# Changes to an antibody Fv facing CutA

The starting design was an antibody Fv set against CutA, a divalent-cation tolerance protein from Pseudomonadota. All structures and binding effects here are model predictions, and experiments might show otherwise.

Target: MGYFHLKSKPIVVLTTCANTGEADEIAITLVEKKLAACVNRVDGLMSTYKWNSKIQQEHEILLIIKTTNKNFEELKKTIQDRTSYALPEIIALPIYKGSAKYIKWLYESLEDGY

Starting design: VH: EVQLVESGGGLVQPGGSLRLSCAASGFSIDSKFFHWVRQAPGKGLEWVAYIRRDTGRTSYADSVKGRFTISADTSKNTAYLQMNSLRAEDTAVYYCARDLGLAPFSATSLYWGQGTLVTVSS VL: DIQMTQSPSSLSASVGDRVTITCRASQSVGYNLAWYQQKPGKAPKLLIYSAYKLHSGVPSRFSGSGSGTDFTLTISSLQPEDFATYYCQQHDSYRITFGQGTKVEIK

Backbone model:
């Protein structure tokens, strides 16, 4: 257990937003707080899901967030505090491999020791 | 069957103060925003402010920032607009509006109250 | 803030005519655009949300189209009760903004 808190691992967090203003506020806040090294905003998302026994199709915005697992809980709270959604999507994926220079930049941007 | 009822409008002199109320009922628990939007006589619609009822976060139009304060009482499902240092250009019908909360990941659509008239005149 | 520009500012048409109103945003708002109808002395009423989705209870003669910066409201066969002013409104930011309005008069 002693080694767990000394190492962080790079992750990608996916979340969706209702509009550009919300997406940009979240992205800027995460980078300013050093909770994300980079946030990509991707427009043109169409989501299909069932709600109240009806199929819904809604336009959303995707955020692709590059960070470390160490930051996940504070990052999640930051998103939850700013999202308009009742059930915000916030899911993490491990970065299995990355180019060495890019991963080094990611950690340096977060002031994260590895 | 949603309802929004504004109250508190009236005649006030320049430099005066007035407090508007907006009582809501029938809205989804997922509806998080109260907006104030105003319409000067013979003019178009101008957004004034919003408050998120779940977090208390607010935003104001530049024309009212520093003079108006929006607030909410979650226990009464009511929003307020405190208007200070009123000017003649603040004369308008003030509408309360809320997002409908149609689905958990939907775009914001507004339902409007009937408005309350504020007249700022000496 | 995102500026919304409507065209025309007013129009006159006969019952049964097809009416088209346009709205342009100063930057892309995706599909985050709503259309409202306002009659004199009344609050605005929602017609279309998400650029093209018809609000419950709105007659099917109303339709919306467009995305990004250019949007259109169409009334396929104008009725006497459609005398009103129509506003577009972006909701790509919670600092929402409105077009200046289009007044539709029945001949």
């Amino acid at each position: 257990m002693g080694y767990f808190h000394l190492k962080s691992k790079p992750i990608v967090v996916l979340t969706t937003c209702a509009n550009t203003g919300e997406a940009d506020e979240i992205a800027i806040t995460l980078v300013e707080k050093k909770l994300a090294a980079c946030v990509n905003r991707v427009d043109g998302l169409m989501s299909t899901y069932k709600w109240n026994s009806k199929i819904q199709q809604e336009h959303e915005i995707l955020l692709i967030i590059k960070t470390t697992n160490k930051n996940f809980e504070e990052l999640k709270k930051t998103i939850q505090d700013r999202t308009s959604y009742a059930l915000p999507e916030i899911i993490a994926l491990p970065i299995y491999k990355g180019s060495a220079k890019y991963i080094k930049w990611l950690y340096e941007s977060l002031e994260d020791g590895y | 069957e949603v309802q929004l009822v504004e109250s508190g409008g009236g005649l006030v002199q320049p430099g005066g103060s007035l407090r508007l109320s907006c009582a809501a009922s029938g809205f989804s628990i997922d509806s998080k925003f109260f907006h104030w939007v105003r319409q000067a006589p013979g003019k178009g619609l101008e957004w004034v402010a919003y408050i998120r009822r779940d977090t208390g976060r607010t935003s104001y139009a530049d024309s009212v920032k520093g003079r108006f304060t929006i607030s909410a009482d979650t226990s009464k499902n009511t929003a307020y607009l405190q208007m200070n240092s009123l000017r003649a250009e603040d004369t308008a019908v003030y509408y309360c509006a809320r997002d409908l909360g149609l689905a958990p990941f939907s775009a914001t659509s507004l339902y409007w109250g009937q408005g309350t008239l504020v007249t700022v005149s000496s | 803030d995102i500026q919304m520009t409507q065209s025309p500012s007013s129009l006159s048409a006969s019952v049964g005519d097809r009416v088209t109103i346009t709205c342009r945003a100063s930057q892309s708002v995706g599909y985050n655009l709503a259309w409202y109808q306002q009659k004199p002395g009344k609050a605005p009423k929602l017609l279309i949300y998400s650029a093209y989705k018809l609000h419950s209870g709105v007659p099917s003669r109303f339709s919306g189209s467009g995305s990004g910066t250019d949007f259109t409201l169409t009334i396929s066969s104008l009725q006497p009760e459609d005398f009103a002013t129509y506003y577009c409104q972006q909701h790509d930011s919670y600092r929402i903004t409105f077009g200046q309005g289009t007044k539709v008069e029945i001949k």

Numbering runs sequentially along each chain. HC and LC mark the binder's heavy and light chains; unprefixed residues belong to the target.

CDR-H3 laid HC Pro104 against Tyr49 and Trp51, and HC Phe105 against Tyr49, Tyr85 and Leu87. HC Lys32, HC Arg52 and HC Arg57 hydrogen-bonded to the backbone between Asp81 and Tyr85. The light chain met the Gln57–His59 strand and the Asn19–Glu22 stretch. Each step was compared with the parent, the best design so far.

## Step 1: HC Asp30 to Thr, LC Lys53 to Tyr

This pair was predicted to diminish binding. In CDR-L2, LC Lys53 had formed a salt bridge with Glu58, which uncharged tyrosine cannot replace, while HC Asp30 had rested on Ala86. The variant could not be placed reliably, so the cause remained uncertain.

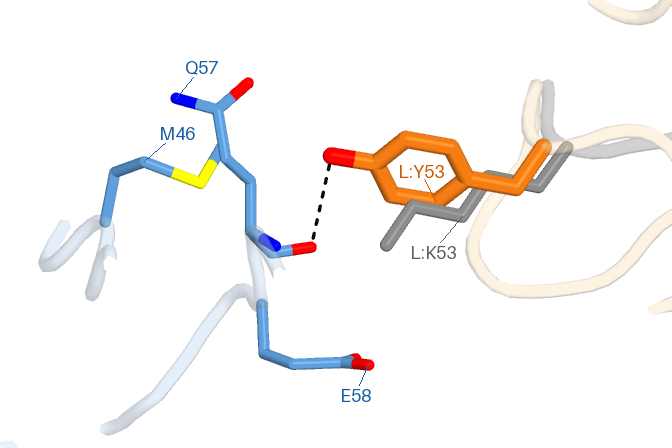
LC Lys53 to Tyr near Gln57 and Glu58, with the old side chain gray, the new one orange and target residues blue. In every panel, a dashed line is a polar contact in that particular model; only those that persist from model to model count as bonds in the text.

## Step 2: HC Lys32 to Phe, HC Ala103 to Ile, HC Phe105 to His, LC Lys53 to Glu

Predicted binding was greatly reduced, and no dependable pose emerged. Phenylalanine cannot donate HC Lys32's hydrogen bonds to Ser84 and Tyr85, and LC Glu53 might repel Glu58. The effects of the two CDR-H3 changes could not be separated from these.

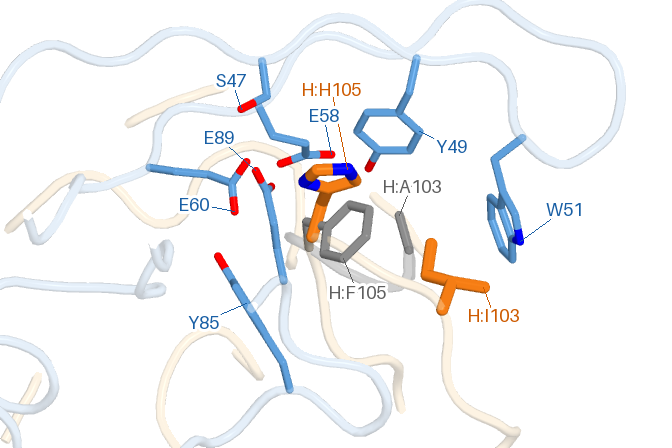
HC Phe105 to His and HC Ala103 to Ile, near Tyr49, Trp51 and Tyr85.

## Step 3: HC Arg57 to Tyr, HC Pro104 to Ile, LC Asn32 to Asp, LC Asp92 to Leu

This variant was expected to be a much weaker binder. Its placement was unresolved, but leucine lacks the carboxylate with which LC Asp92 had hydrogen-bonded to Thr20. Isoleucine also gave up the rigid proline ring that had fitted against Tyr49 and Trp51.

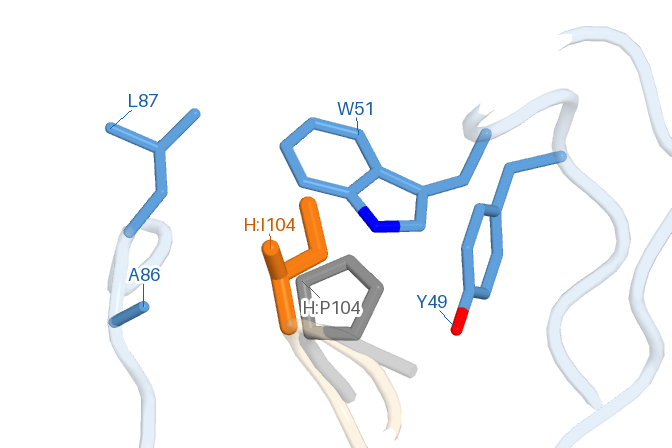
HC Pro104 to Ile beside Tyr49, Trp51 and Leu87.

## Step 4: HC Phe33 to Val, HC Ser106 to Pro, LC Ser93 to Arg, LC Tyr94 to Leu

Predicted binding was essentially unchanged, and the parent stayed. In CDR-L3, LC Arg93 reached Asp24 to form a salt bridge, while LC Leu94 lost the tyrosine's hydrogen bonds to Glu22 and Ser84. HC Pro106 leaned on Tyr85 instead of Glu58. Gains and losses may have cancelled.

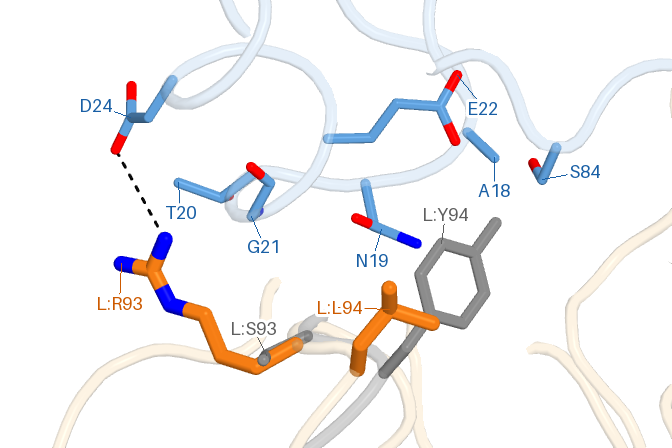
LC Ser93 to Arg and LC Tyr94 to Leu, near Thr20, Glu22, Asp24 and Ser84.

## Step 5: LC Tyr52 to Asn, LC Tyr94 to Asn

The pair was predicted to bind about as tightly as the parent, which was retained. LC Asn52 no longer held His59, and LC Asn94 only grazed Asn19. Neither tyrosine seemed indispensable, although new CDR-H2 contacts with Asp81 may have compensated.

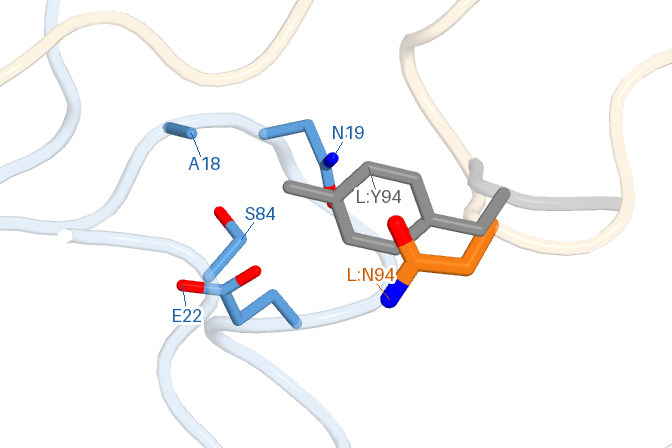
LC Tyr94 to Asn near Asn19, Glu22 and Ser84.

## Step 6: LC Gly30 to Arg, LC His91 to Ser, LC Ser93 to Arg

These changes were predicted to boost binding and were carried forward. In CDR-L1, LC Arg30 reached Ile61, where glycine had offered no side chain. LC Arg93 lay against Thr20, LC Ser91 only brushed Asn19, and HC Arg57 gained a salt bridge with Glu25. Long, positive side chains plausibly suited this acid-rich surface.

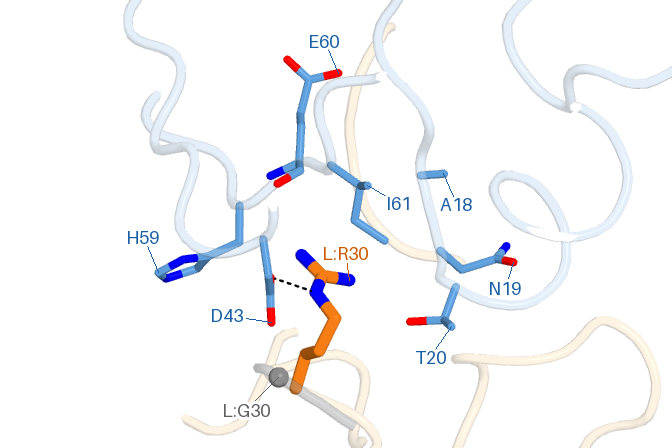
LC Gly30 to Arg near His59, Glu60 and Ile61.

## Step 7: HC Phe33 to Tyr, HC Arg53 to Pro, HC Phe105 to His, HC Thr108 to Ile

Predicted binding was improved, and this became the parent. HC His105 kept the packing against Tyr49 and Tyr85 while hydrogen-bonding to Glu60 and the Leu87 backbone, suggesting that a polar ring suited the site. HC Tyr33 bonded to the Arg82 backbone, HC Ile108 met Ala18, and HC Pro53 made no lasting contact. The same histidine appeared in step 2, so its companions or parent evidently mattered.

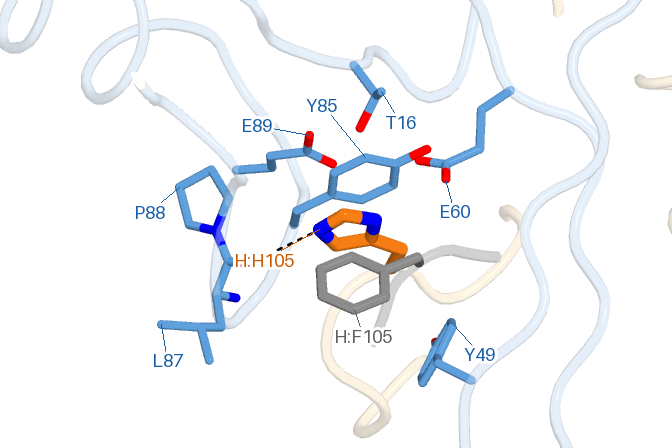
HC Phe105 to His among Tyr49, Glu60, Tyr85 and Leu87.

## Step 8: HC Ala103 to Gly, HC Ala107 to Gly, LC Arg30 to Gly, LC Tyr94 to Thr

The variant was inferior by the score. LC Gly30 gave up Ile61 and a hydrogen bond to the Glu60 backbone, HC Gly103 scarcely reached Trp51, and LC Thr94 lost the bonds to Glu22 and Ser84. The extra glycines may also have loosened CDR-H3.

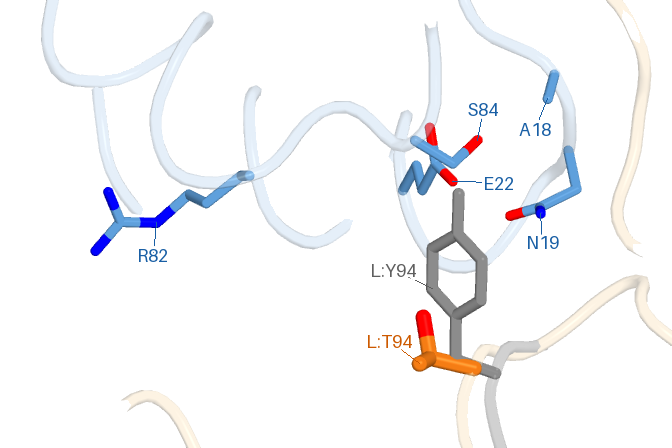
LC Tyr94 to Thr near Asn19, Glu22 and Ser84.

## Step 9: HC Arg52 to Lys, HC Thr55 to Ile, LC Asp92 to Tyr, LC Tyr94 to Val

This set was predicted to bind far more weakly, with no trustworthy pose. HC Arg52 had bonded to the backbone of Gln80, Asp81 and Thr83 at a helix end, a spread that lysine's single amino group would struggle to cover. As in step 3, LC Asp92's carboxylate was also gone.

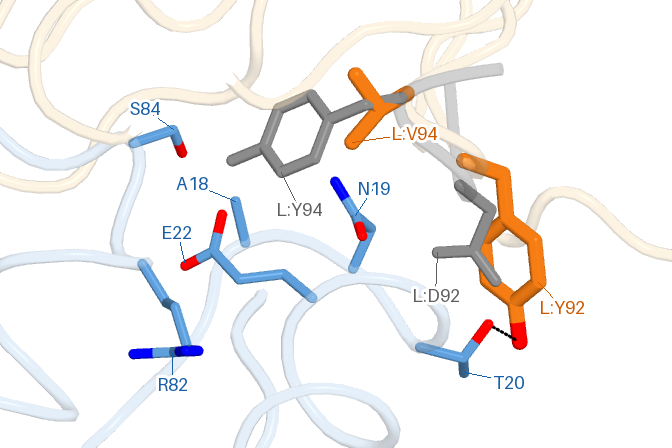
LC Asp92 to Tyr and LC Tyr94 to Val, near Thr20, Glu22 and Ser84.

## Step 10: HC Arg52 to Leu, LC Tyr52 to Asp

A weaker binder was expected from this pair. HC Leu52 lost the arginine's backbone bonds and hardly met Asp81, while LC Asp52 let go of His59. Step 5 had tolerated losing that tyrosine, which points toward the missing arginine, although new negative charge near Glu58 could also have contributed.

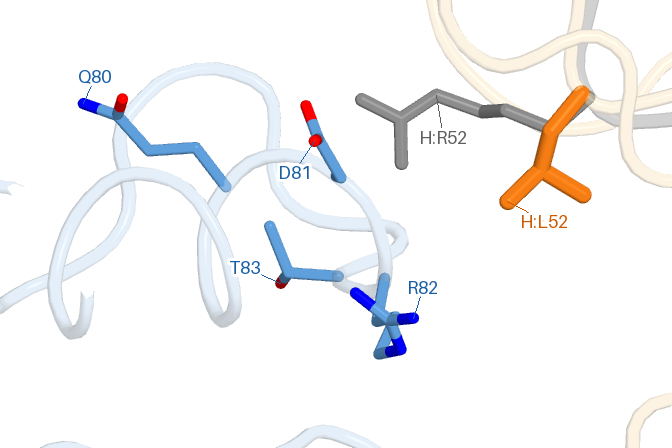
HC Arg52 to Leu beside Gln80, Asp81 and Thr83.

## Step 11: HC Arg57 to Phe, HC Ser106 to Thr, LC Tyr52 to Asp

Predicted binding was sharply reduced. HC Phe57 left Arg82, and neighboring HC Arg52 lost part of its hold on Gln80 and Asp81. LC Asp52 again missed His59, while HC Thr106 stayed marginal. Removing the like charge beside Arg82 apparently did not repay these losses.

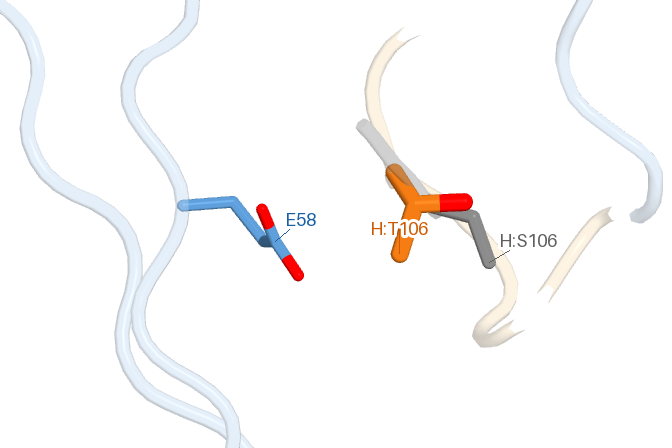
HC Ser106 to Thr near Glu58.

## Step 12: HC Ala103 to Pro, HC Pro104 to Val, HC Ser106 to Gln

These changes were predicted to diminish binding greatly. HC Pro103 took over the backbone bonds to Ala86 and Leu87, while HC Val104 kept only Leu87, losing Tyr49 and Trp51. HC Gln106 added little. Moving the proline probably upset the loop's fit against the aromatic rings.

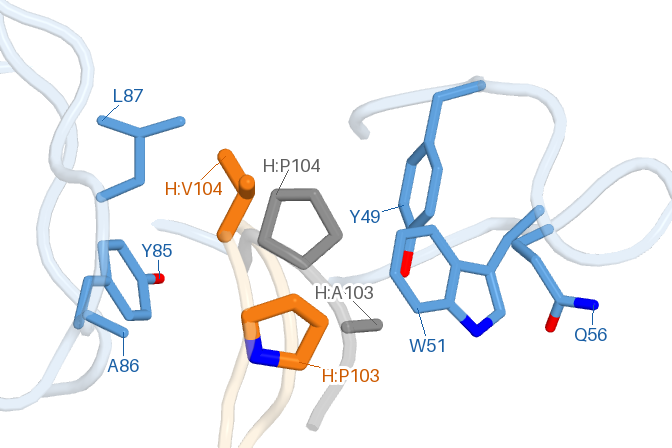
HC Pro104 to Val and HC Ala103 to Pro, near Tyr49, Trp51, Ala86 and Leu87.

## Step 13: HC Leu102 to His, LC Ile96 to Phe

This design was predicted to bind more tightly and became the parent. The contacts did not explain why: HC His102 touched Trp51 less than leucine had, and LC Phe96 only skimmed Asn19. HC Ala103 gained Gln56, but HC Pro104 lost its backbone bonds to Ala86 and Leu87.

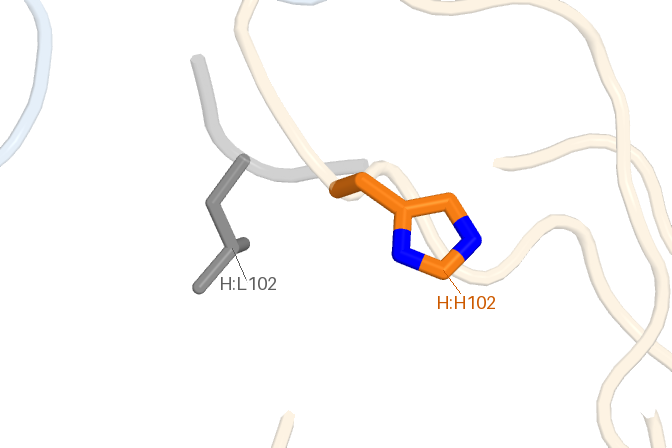
HC Leu102 to His, with the old binder laid onto the new pose and no target residue close enough to draw.

## Step 14: HC Ser106 to Leu, LC Tyr52 to Pro, LC Arg93 to Leu

The variant was far inferior by the score. LC Leu93 still lay on Thr20 but could not pair with Asp24. LC Pro52 lost His59 and may have distorted CDR-L2. HC Leu106 found no firm contact, and adjacent HC His105 lost its backbone bond to Tyr49.

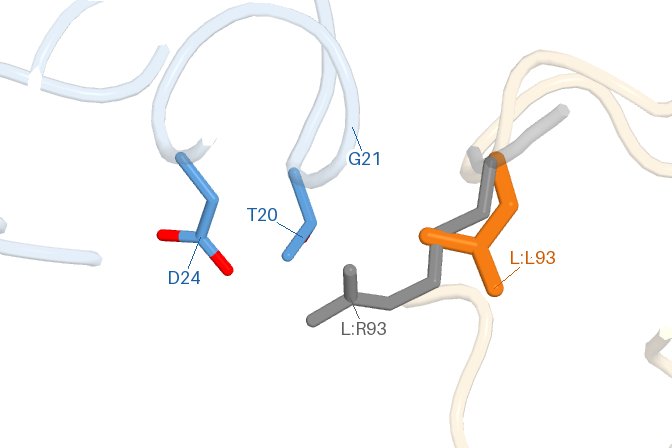
LC Arg93 to Leu near Thr20, Gly21 and Asp24.

## Step 15: HC His105 to Phe, LC Arg93 to Leu

Predicted binding was reduced. Both replacements preserved packing, but HC Phe105 lost the hydrogen bonds to Glu60 and Leu87, and LC Leu93 lost the Asp24 salt bridge. Polar contacts therefore seemed to matter at one or both positions.

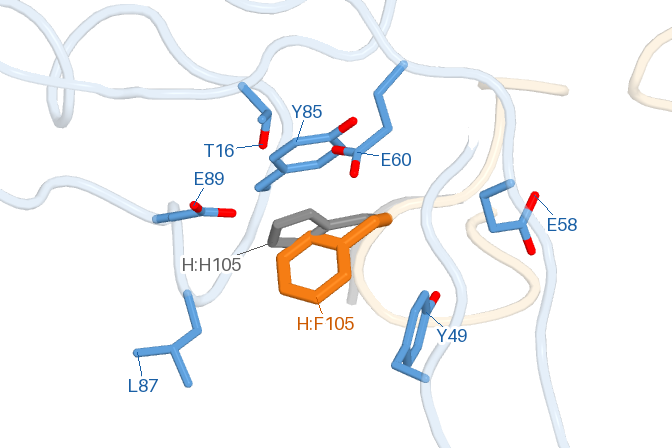
HC His105 to Phe among Tyr49, Glu60, Tyr85 and Leu87.

## The final design

The best design came from step 13 and combined the changes of steps 6, 7 and 13. It was expected to be a far stronger binder than the start, with a confidently modelled interface.

Final design: VH: EVQLVESGGGLVQPGGSLRLSCAASGFSIDSKYFHWVRQAPGKGLEWVAYIRPDTGRTSYADSVKGRFTISADTSKNTAYLQMNSLRAEDTAVYYCARDLGHAPHSAISLYWGQGTLVTVSS VL: DIQMTQSPSSLSASVGDRVTITCRASQSVRYNLAWYQQKPGKAPKLLIYSAYKLHSGVPSRFSGSGSGTDFTLTISSLQPEDFATYYCQQSDRYRFTFGQGTKVEIK

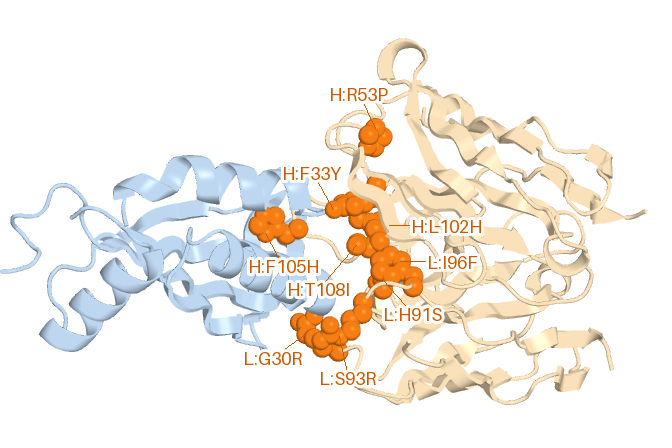
The final complex, with the target pale blue, the binder pale orange and changed side chains as orange spheres.

## What CutA wants from a binder

The predictions favored compact HC Ala103 and HC Pro104 against Tyr49 and Trp51, with a polar ring, HC His105, bridging Glu60 and Leu87. They favored hydrogen-bond donors, HC Arg52 and HC Tyr33, along the Gln80–Thr83 backbone, and LC Asp92 as an acceptor at Thr20. Long, positive side chains suited the acidic surroundings: LC Lys53 at Glu58, LC Arg93 at Asp24, HC Arg57 at Glu25 and LC Arg30 by Glu60 and Ile61. LC Tyr52 and LC Tyr94 appeared more replaceable.

The predictions argued against trading those charged anchors for hydrophobic residues, putting acids in CDR-L2, or displacing HC Pro104. Because every step combined changes, each preference remains an inference.